# Side-chain recognition between a nanobody and a DUF3408 protein

The target was a DUF3408 domain-containing protein from Bacteroidales.

Target sequence: MSANVCREYPTPKRISAKIRRGTLEAYKQAFLVPAKLTDRRAVYLSRETQERADFVVRRLGDRDANLSSFVEHIVRAHLEDYAEEIEEWRNL

Starting nanobody, numbered sequentially along the chain: QGQLVESGGGLVQPGGSLRLSCADAGDNFPFSLMAWYRQAPGKERELVARIGFLGGIYYADFVKGRFTISRDNAKSTLYLQMNSLKPEDTAMYYCARGDLNSPPGEYDYWGQGTRVTVSA

In silico complex, binder last:
Amino acid sequence: MSANVCREYPTPKRISAKIRRGTLEAYKQAFLVPAKLTDRRAVYLSRETQERADFVVRRLGDRDANLSSFVEHIVRAHLEDYAEEIEEWRNL
Amino acid sequence: QGQLVESGGGLVQPGGSLRLSCADAGDNFPFSLMAWYRQAPGKERELVARIGFLGGIYYADFVKGRFTISRDNAKSTLYLQMNSLKPEDTAMYYCARGDLNSPPGEYDYWGQGTRVTVSA
Repeated sequence: MSANVCREYPTPKRISAKIRRGTLEAYKQAFLVPAKLTDRRAVYLSRETQERADFVVRRLGDRDANLSSFVEHIVRAHLEDYAEEIEEWRNL
Repeated sequence: QGQLVESGGGLVQPGGSLRLSCADAGDNFPFSLMAWYRQAPGKERELVARIGFLGGIYYADFVKGRFTISRDNAKSTLYLQMNSLKPEDTAMYYCARGDLNSPPGEYDYWGQGTRVTVSA
């Protein structure tokens, strides 16, 4: 068994419950808030991906959260995280 | 307004090290876009390093592996570990924070800066 390929997260013993609840709240405020989408264009996810995402929305989201907003926030976050690299890669 | 407070700047010899800190009193720190920028006298402000909403890290080319950006979500603090400092690193260093729901490519808050001087 190789520990290098294990996707185990650190145990909670080193991270207090207060910190974990604060991280959950930050997650909700970033990804599970409503977004008003204008000029919308359809995109498609596989059934399995949709079901997994919808589970997160139903489990953690407030009544105004929805799948479209959740996906919008995730894609937006990814694009911002890699904005500089994408520009550099475009010029390779 | 000024929710970000930088510290850790100072005078250092070439080859030396400094660790900059940026304390963020705002909410929802773990999933914010955070960056270090610098501005030398008479020059434009330039990106040094950025850590993204999902943890993606970018370094400007001039960093060449000398600096490391990190954040500690428990302390709501962004860091820049600067090693092998050169005189051309002399500048005012600013931290900046952007929120996911703000316009793309914009930072919502900027700190007041901490001065770094690298001189023989």

Every structure and binding outcome here is a computed prediction, not a measurement.

## 1. I57→K

With I57→K, the binder's predicted hold on the target loosened greatly. I57, in the binder's CDR2 loop, had only grazed target E85, and the lysine candidate could not be placed reliably. A positive charge near glutamate might seem attractive, and so faint a contact did not explain the loss. The starting design remained the running best.

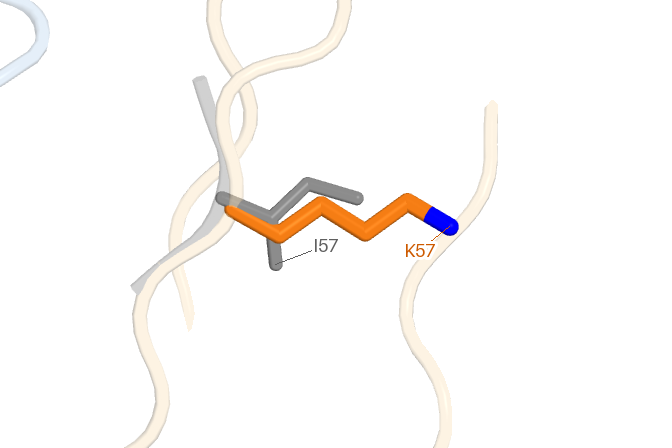
I57→K laid onto the earlier pose, with the old side chain gray and the new orange; target residues, blue elsewhere, are too distant to appear. Only one of the repeated predictions is pictured each time, with dashes for its possible hydrogen bonds; the description keeps to bonds found in a majority of the models.

## 2. L54→M

Incorporating L54→M was predicted to leave affinity about the same. In CDR2, L54 lay against target F31, A77 and H78. Methionine retained only the A77 packing, along with the backbone hydrogen bond to target D81. The position apparently tolerated another hydrophobic side chain, but the mutation was not kept.

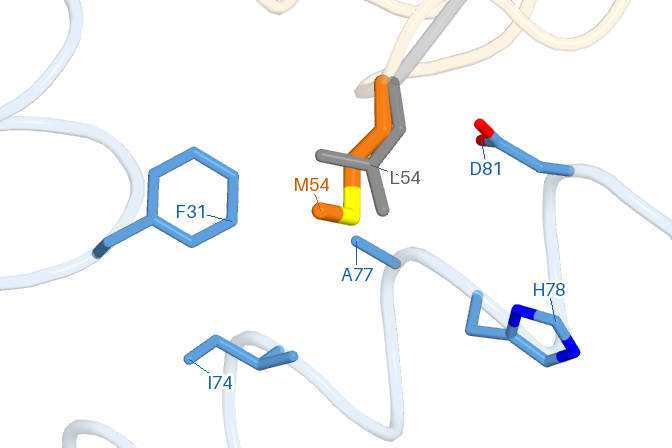
L54→M with target F31, I74, A77, H78 and D81.

## 3. F31→L

The F31→L candidate was predicted to bind far more weakly than the running best. The binder's F31, in CDR1, had nestled among target T23, A26, Y27 and F31, whereas leucine yielded no dependable pose. The smaller aliphatic group probably filled this partly aromatic surface less well, and phenylalanine stayed.

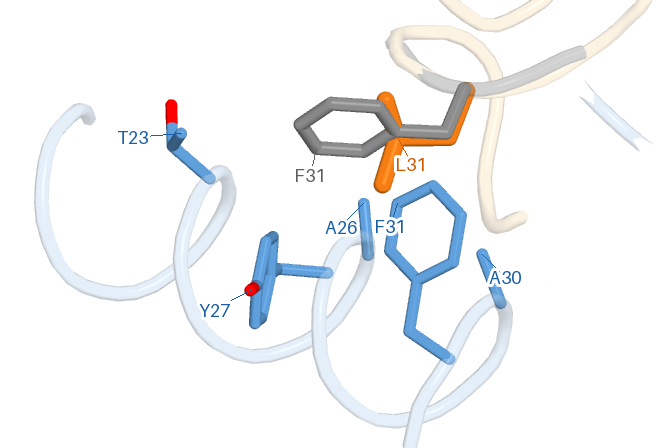
Binder F31→L with target T23, A26, Y27, A30 and F31.

## 4. G56→K + N101→Q

When G56→K + N101→Q was introduced, predicted binding improved greatly. In CDR2, lysine preserved the backbone hydrogen bond to target D81, packed against target D81 and Y82, and formed a salt bridge with target E85. In CDR3, glutamine kept asparagine's hydrogen bond to target H73 and reached further, touching target V33 and H73 and bonding to the target backbone at Q29 and A30.

These additions apparently outweighed contacts lost by binder R50 and Y58, although this candidate could not apportion the credit. Both mutations entered the running best.

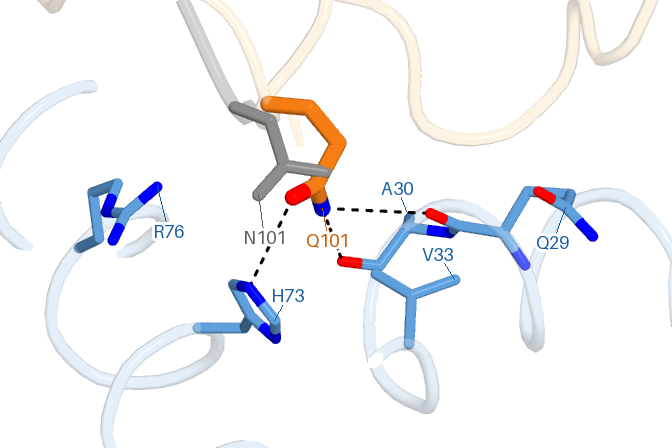
N101→Q with target Q29, A30, V33, H73 and R76.

## 5. K56→Y

The prediction for K56→Y was weaker binding. Tyrosine still lay against target D81 and Y82, but it met target E85 with packing and a hydrogen bond in place of the salt bridge. The backbone bond to target D81 also disappeared. This acidic patch seemed to prefer a flexible cation to a neutral ring, and lysine was retained.

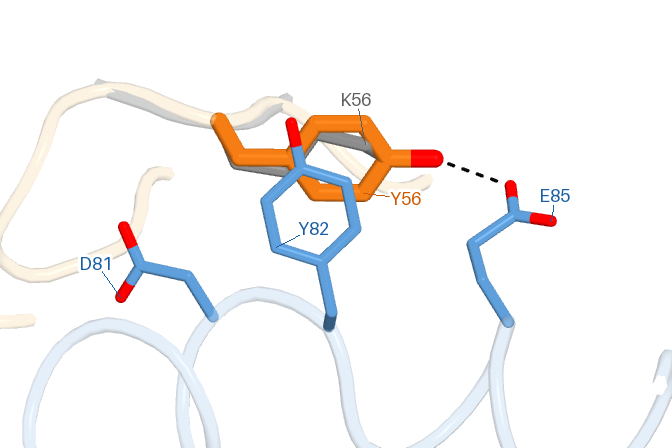
K56→Y with target D81, Y82 and E85.

## 6. G52→E + K56→Y

With G52→E + K56→Y, the modelled grip slackened sharply, and no reliable pose emerged. G52, in the binder's CDR2, had just brushed target D81, so glutamate plausibly brought crowding and charge repulsion there. Because K56→Y alone had cost less, G52→E appeared to add harm. Neither was kept.

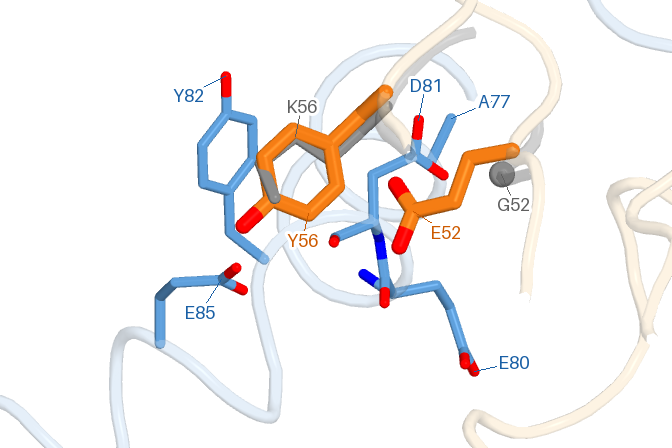
G52→E + K56→Y laid onto the earlier pose, with target A77, E80, D81, Y82 and E85.

## 7. R50→Y + G52→Q

Incorporating R50→Y + G52→Q greatly reduced predicted affinity, and the pair was discarded. No convincing complex was found for these CDR2 mutations. Tyrosine could not reproduce the salt bridge from binder R50 to target E84, while glutamine, though neutral, may have been too large for the glycine site. Their separate effects were unresolved.

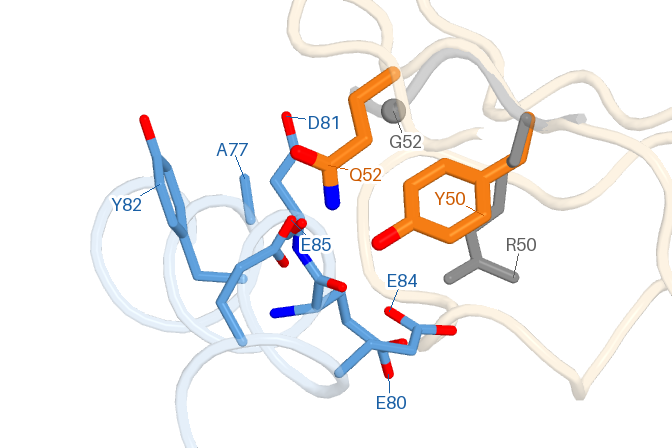
R50→Y + G52→Q laid onto the earlier pose, with target A77, E80, D81, Y82, E84 and E85.

## 8. R50→Y + Y58→N

The R50→Y + Y58→N candidate was computed to bind more weakly than the running best. Both original CDR2 residues had engaged target E84, arginine through charge and tyrosine through packing. Their replacements only skimmed the acidic surface, and binder Q101 lost its bond to target Q29 and its packing on target H73. Releasing target E84 was a likely cause, and neither mutation was retained.

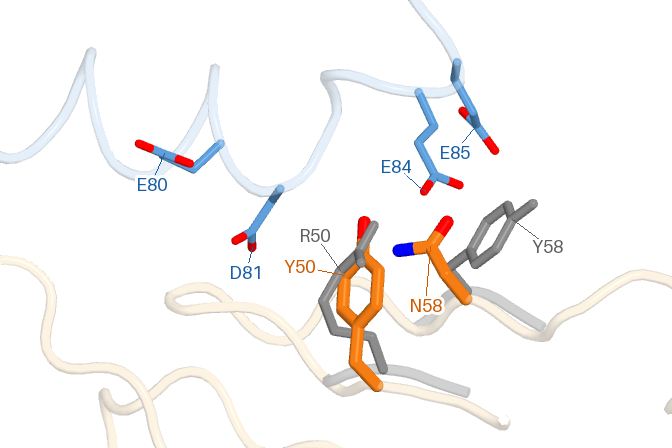
R50→Y + Y58→N with target E80, D81, E84 and E85.

## 9. P30→Y + F31→L

P30→Y + F31→L was predicted to weaken binding and was set aside. In CDR1, tyrosine covered target T23 as well as A26, while leucine left those residues and sat against target Y27, A30 and F31. Other contacts shifted in both directions. The penalty was milder than for F31→L alone, perhaps because tyrosine compensated, although the running best had also changed in between.

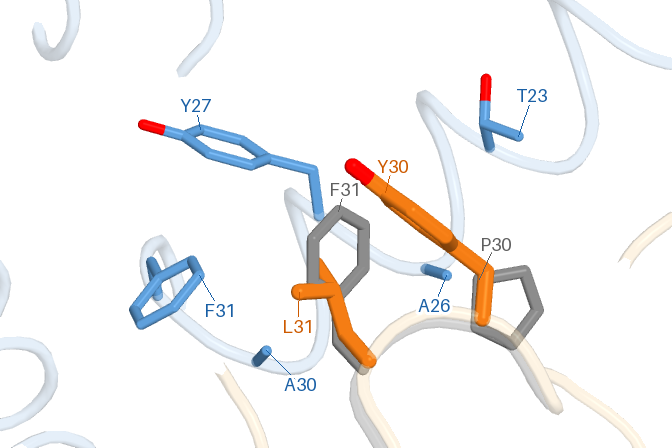
Binder P30→Y + F31→L with target T23, A26, Y27, A30 and F31.

## 10. F53→S + G55→L

Once F53→S + G55→L was introduced, predicted binding fell steeply, with no trustworthy pose. Serine removed the CDR2 ring that had rested on target A77 and E80, and leucine added bulk where glycine had lightly met target D81. Either could have disturbed the loop's backbone bonds to that aspartate. The running best stood.

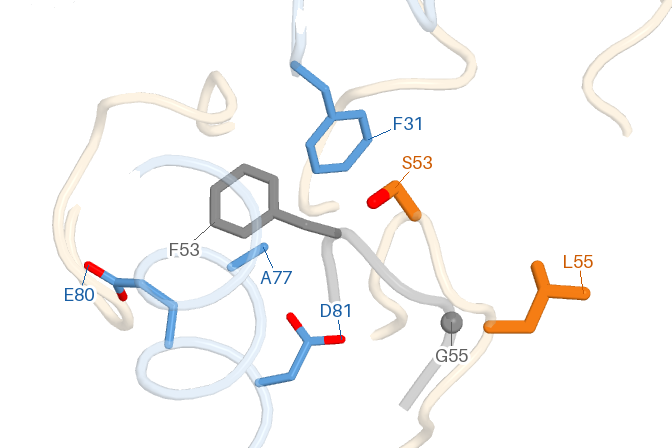
F53→S + G55→L laid onto the earlier pose, with target F31, A77, E80 and D81.

## 11. N28→S + F31→L

With N28→S + F31→L, the computed hold became much looser. Binder N28 had leaned on target A26 and Q29, but the shorter serine found no lasting contact. Leucine failed to reach target T23, and binder Q101 lost its packing on target V33 and H73. Shrinking both CDR1 side chains probably left this target helix poorly covered, and the pair was dropped.

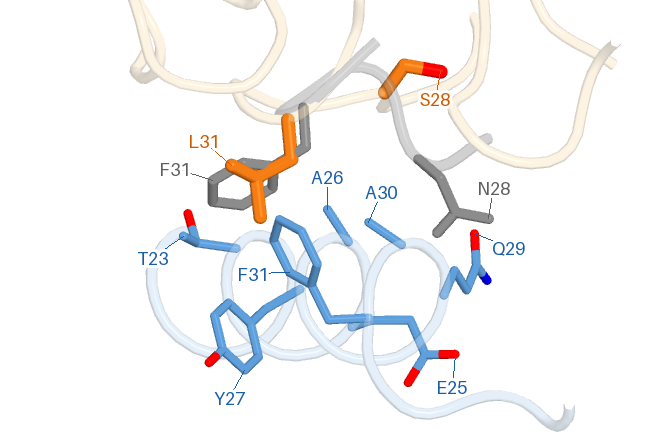
Binder N28→S + F31→L with target T23, E25, A26, Y27, Q29, A30 and F31.

## 12. G98→R

Incorporating G98→R raised predicted affinity. Glycine at this CDR3 position had made no persistent contact, whereas arginine formed a salt bridge with target E80. The new pairing evidently outweighed both the nearby positive charge of target R76 and the loss of binder Q101's bond to target Q29 and packing on target H73. R98 joined K56 and Q101 in the running best.

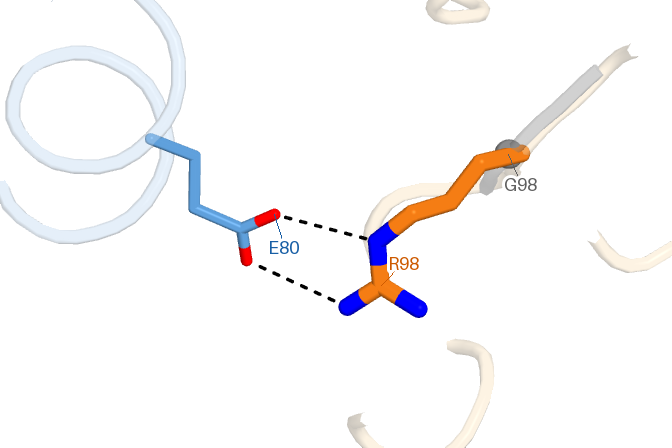
G98→R with target E80.

## 13. P30→V + K56→Y

The forecast for P30→V + K56→Y was much weaker binding. Valine hardly touched target T23 and A26, where proline now packed, and tyrosine again forfeited the salt bridge to target E85. Binder F31 also left target T23, and the binder's framework residue A74 left target I19. K56→Y had already been unfavorable alone, but valine's share was not isolated. Neither was carried forward.

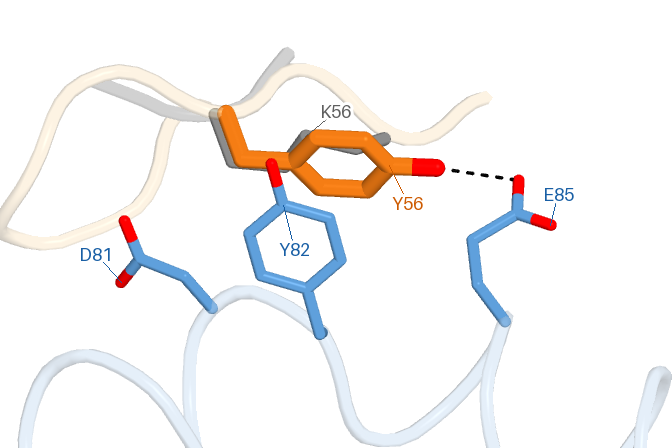
K56→Y with target D81, Y82 and E85.

## 14. K56→G

When K56→G restored the original residue, modelled binding weakened severely. Glycine had no side chain to reach target Y82 or E85, and the candidate could not be positioned with confidence. This reversion supported a contribution from lysine itself, which stayed. The contacts did not explain why glycine had allowed a pose in the starting design but not here.

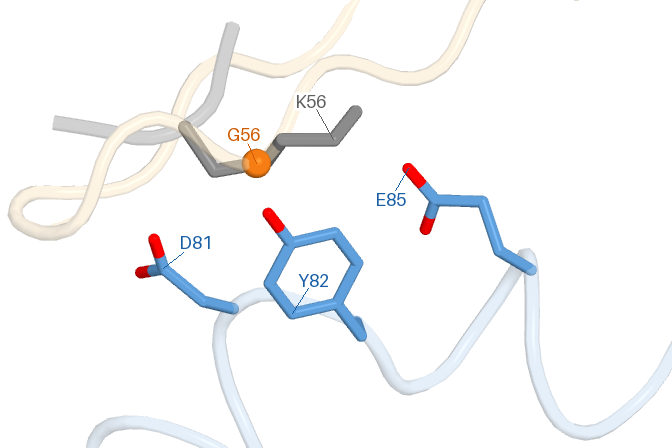
K56→G with target D81, Y82 and E85.

## 15. R50→N + L54→Y

The R50→N + L54→Y candidate was expected to bind far more weakly than the running best. Asparagine gave up the salt bridge to target E84 without a stable substitute. Tyrosine kept target F31 and A77 but lost H78, and binder K56 lost its backbone bond to target D81. Lost charge pairing and altered loop fit may both have mattered, and the pair was rejected.

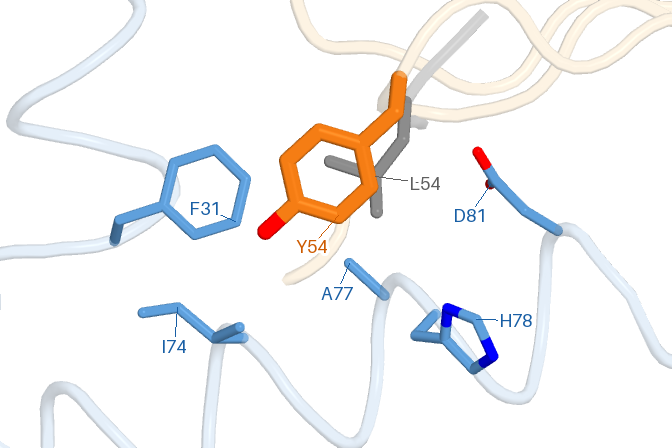
L54→Y with target F31, I74, A77, H78 and D81.

## 16. R50→H + F53→R

With R50→H + F53→R, the predicted hold loosened greatly. Histidine hydrogen-bonded to target E84 in place of the salt bridge, while the new arginine paired with target E80. However, binder L100 lost its packing against target F31, R76 and A77. The added polar contacts apparently could not repay these losses, and the running best was unchanged.

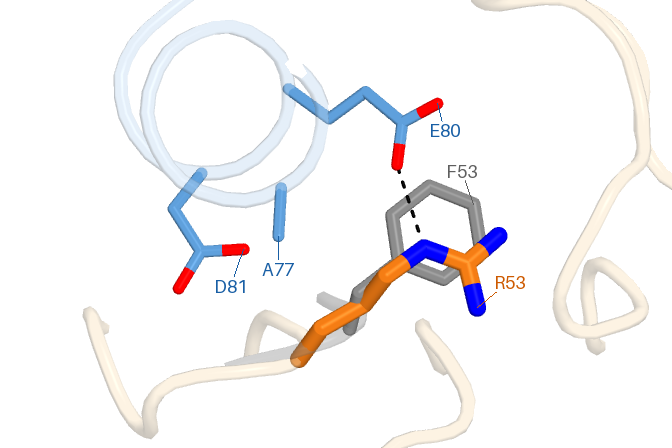
F53→R with target A77, E80 and D81.

## 17. R50→K + F53→W

Incorporating R50→K + F53→W cut computed affinity sharply, and neither mutation was adopted. Lysine preserved the salt bridge to target E84 and tryptophan matched phenylalanine's contacts, so the local interactions did not explain the result. Further away, binder A74 left target I19, and binder Q101 lost target V33 and its bond to H73. The larger ring or shorter cation may have shifted the whole binder.

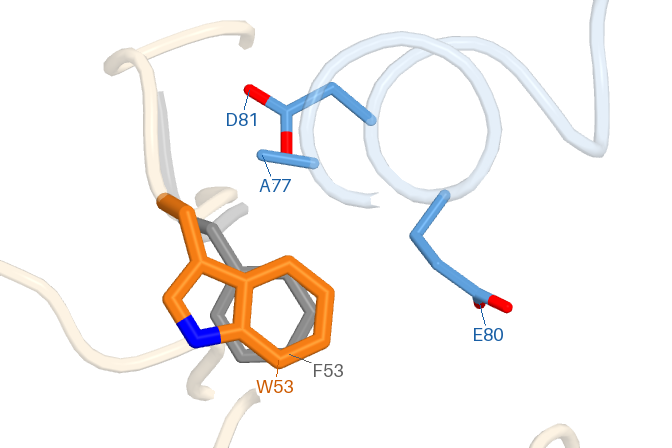
F53→W with target A77, E80 and D81.

## 18. P30→A

P30→A was predicted to leave binding essentially unchanged. Proline had rested on target T23 and A26, whereas alanine scarcely reached the latter. That packing therefore seemed to contribute little, although proline was retained.

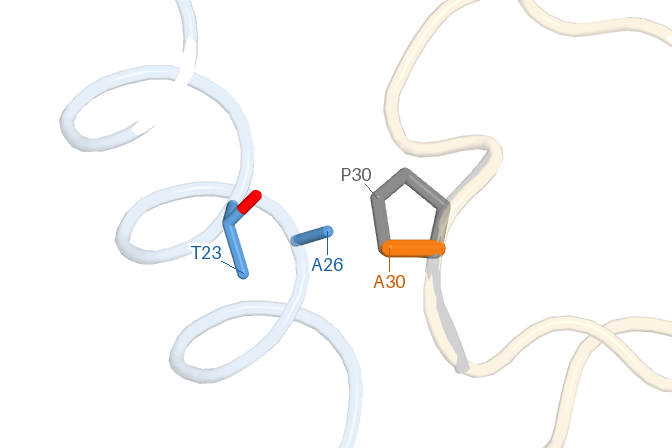
P30→A with target T23 and A26.

## The final design and the target's preferences

The best design overall was candidate 12, carrying G56→K + G98→R + N101→Q. It was predicted to bind far better than the starting nanobody, with a confidently modelled interface.

Final sequence: QGQLVESGGGLVQPGGSLRLSCADAGDNFPFSLMAWYRQAPGKERELVARIGFLGKIYYADFVKGRFTISRDNAKSTLYLQMNSLKPEDTAMYYCARRDLQSPPGEYDYWGQGTRVTVSA

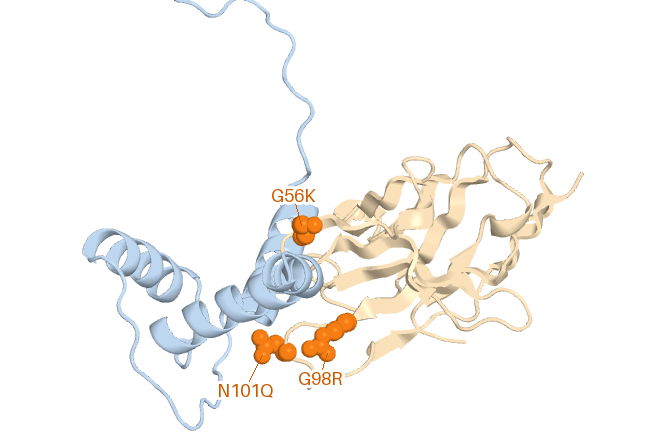
The final complex, with the target pale blue, the binder pale orange and the side chains that differ from the start as orange spheres.

The predictions favored long, positive side chains facing the target's acidic helical surface: binder R50 at target E84, binder K56 at target E85, and binder R98 at target E80. Binder F53, L54 and K56 held target D81 through backbone hydrogen bonds. Around these polar contacts, the favored binder supplied hydrophobic packing through aromatic F31 and F53 and aliphatic L54 and L100. Its Q101 offered a long amide to target A30 and H73, although that mutation was never tested alone.

Binder positions 30 and 54 tolerated alanine and methionine, respectively. The predictions disfavored leucine at 31, lysine at 57 and loss of lysine at 56. On the less direct evidence of paired mutations, they also disfavored enlarging binder G52 or G55, shortening N28 or Y58, and replacing R50 or F53, even with similar residues.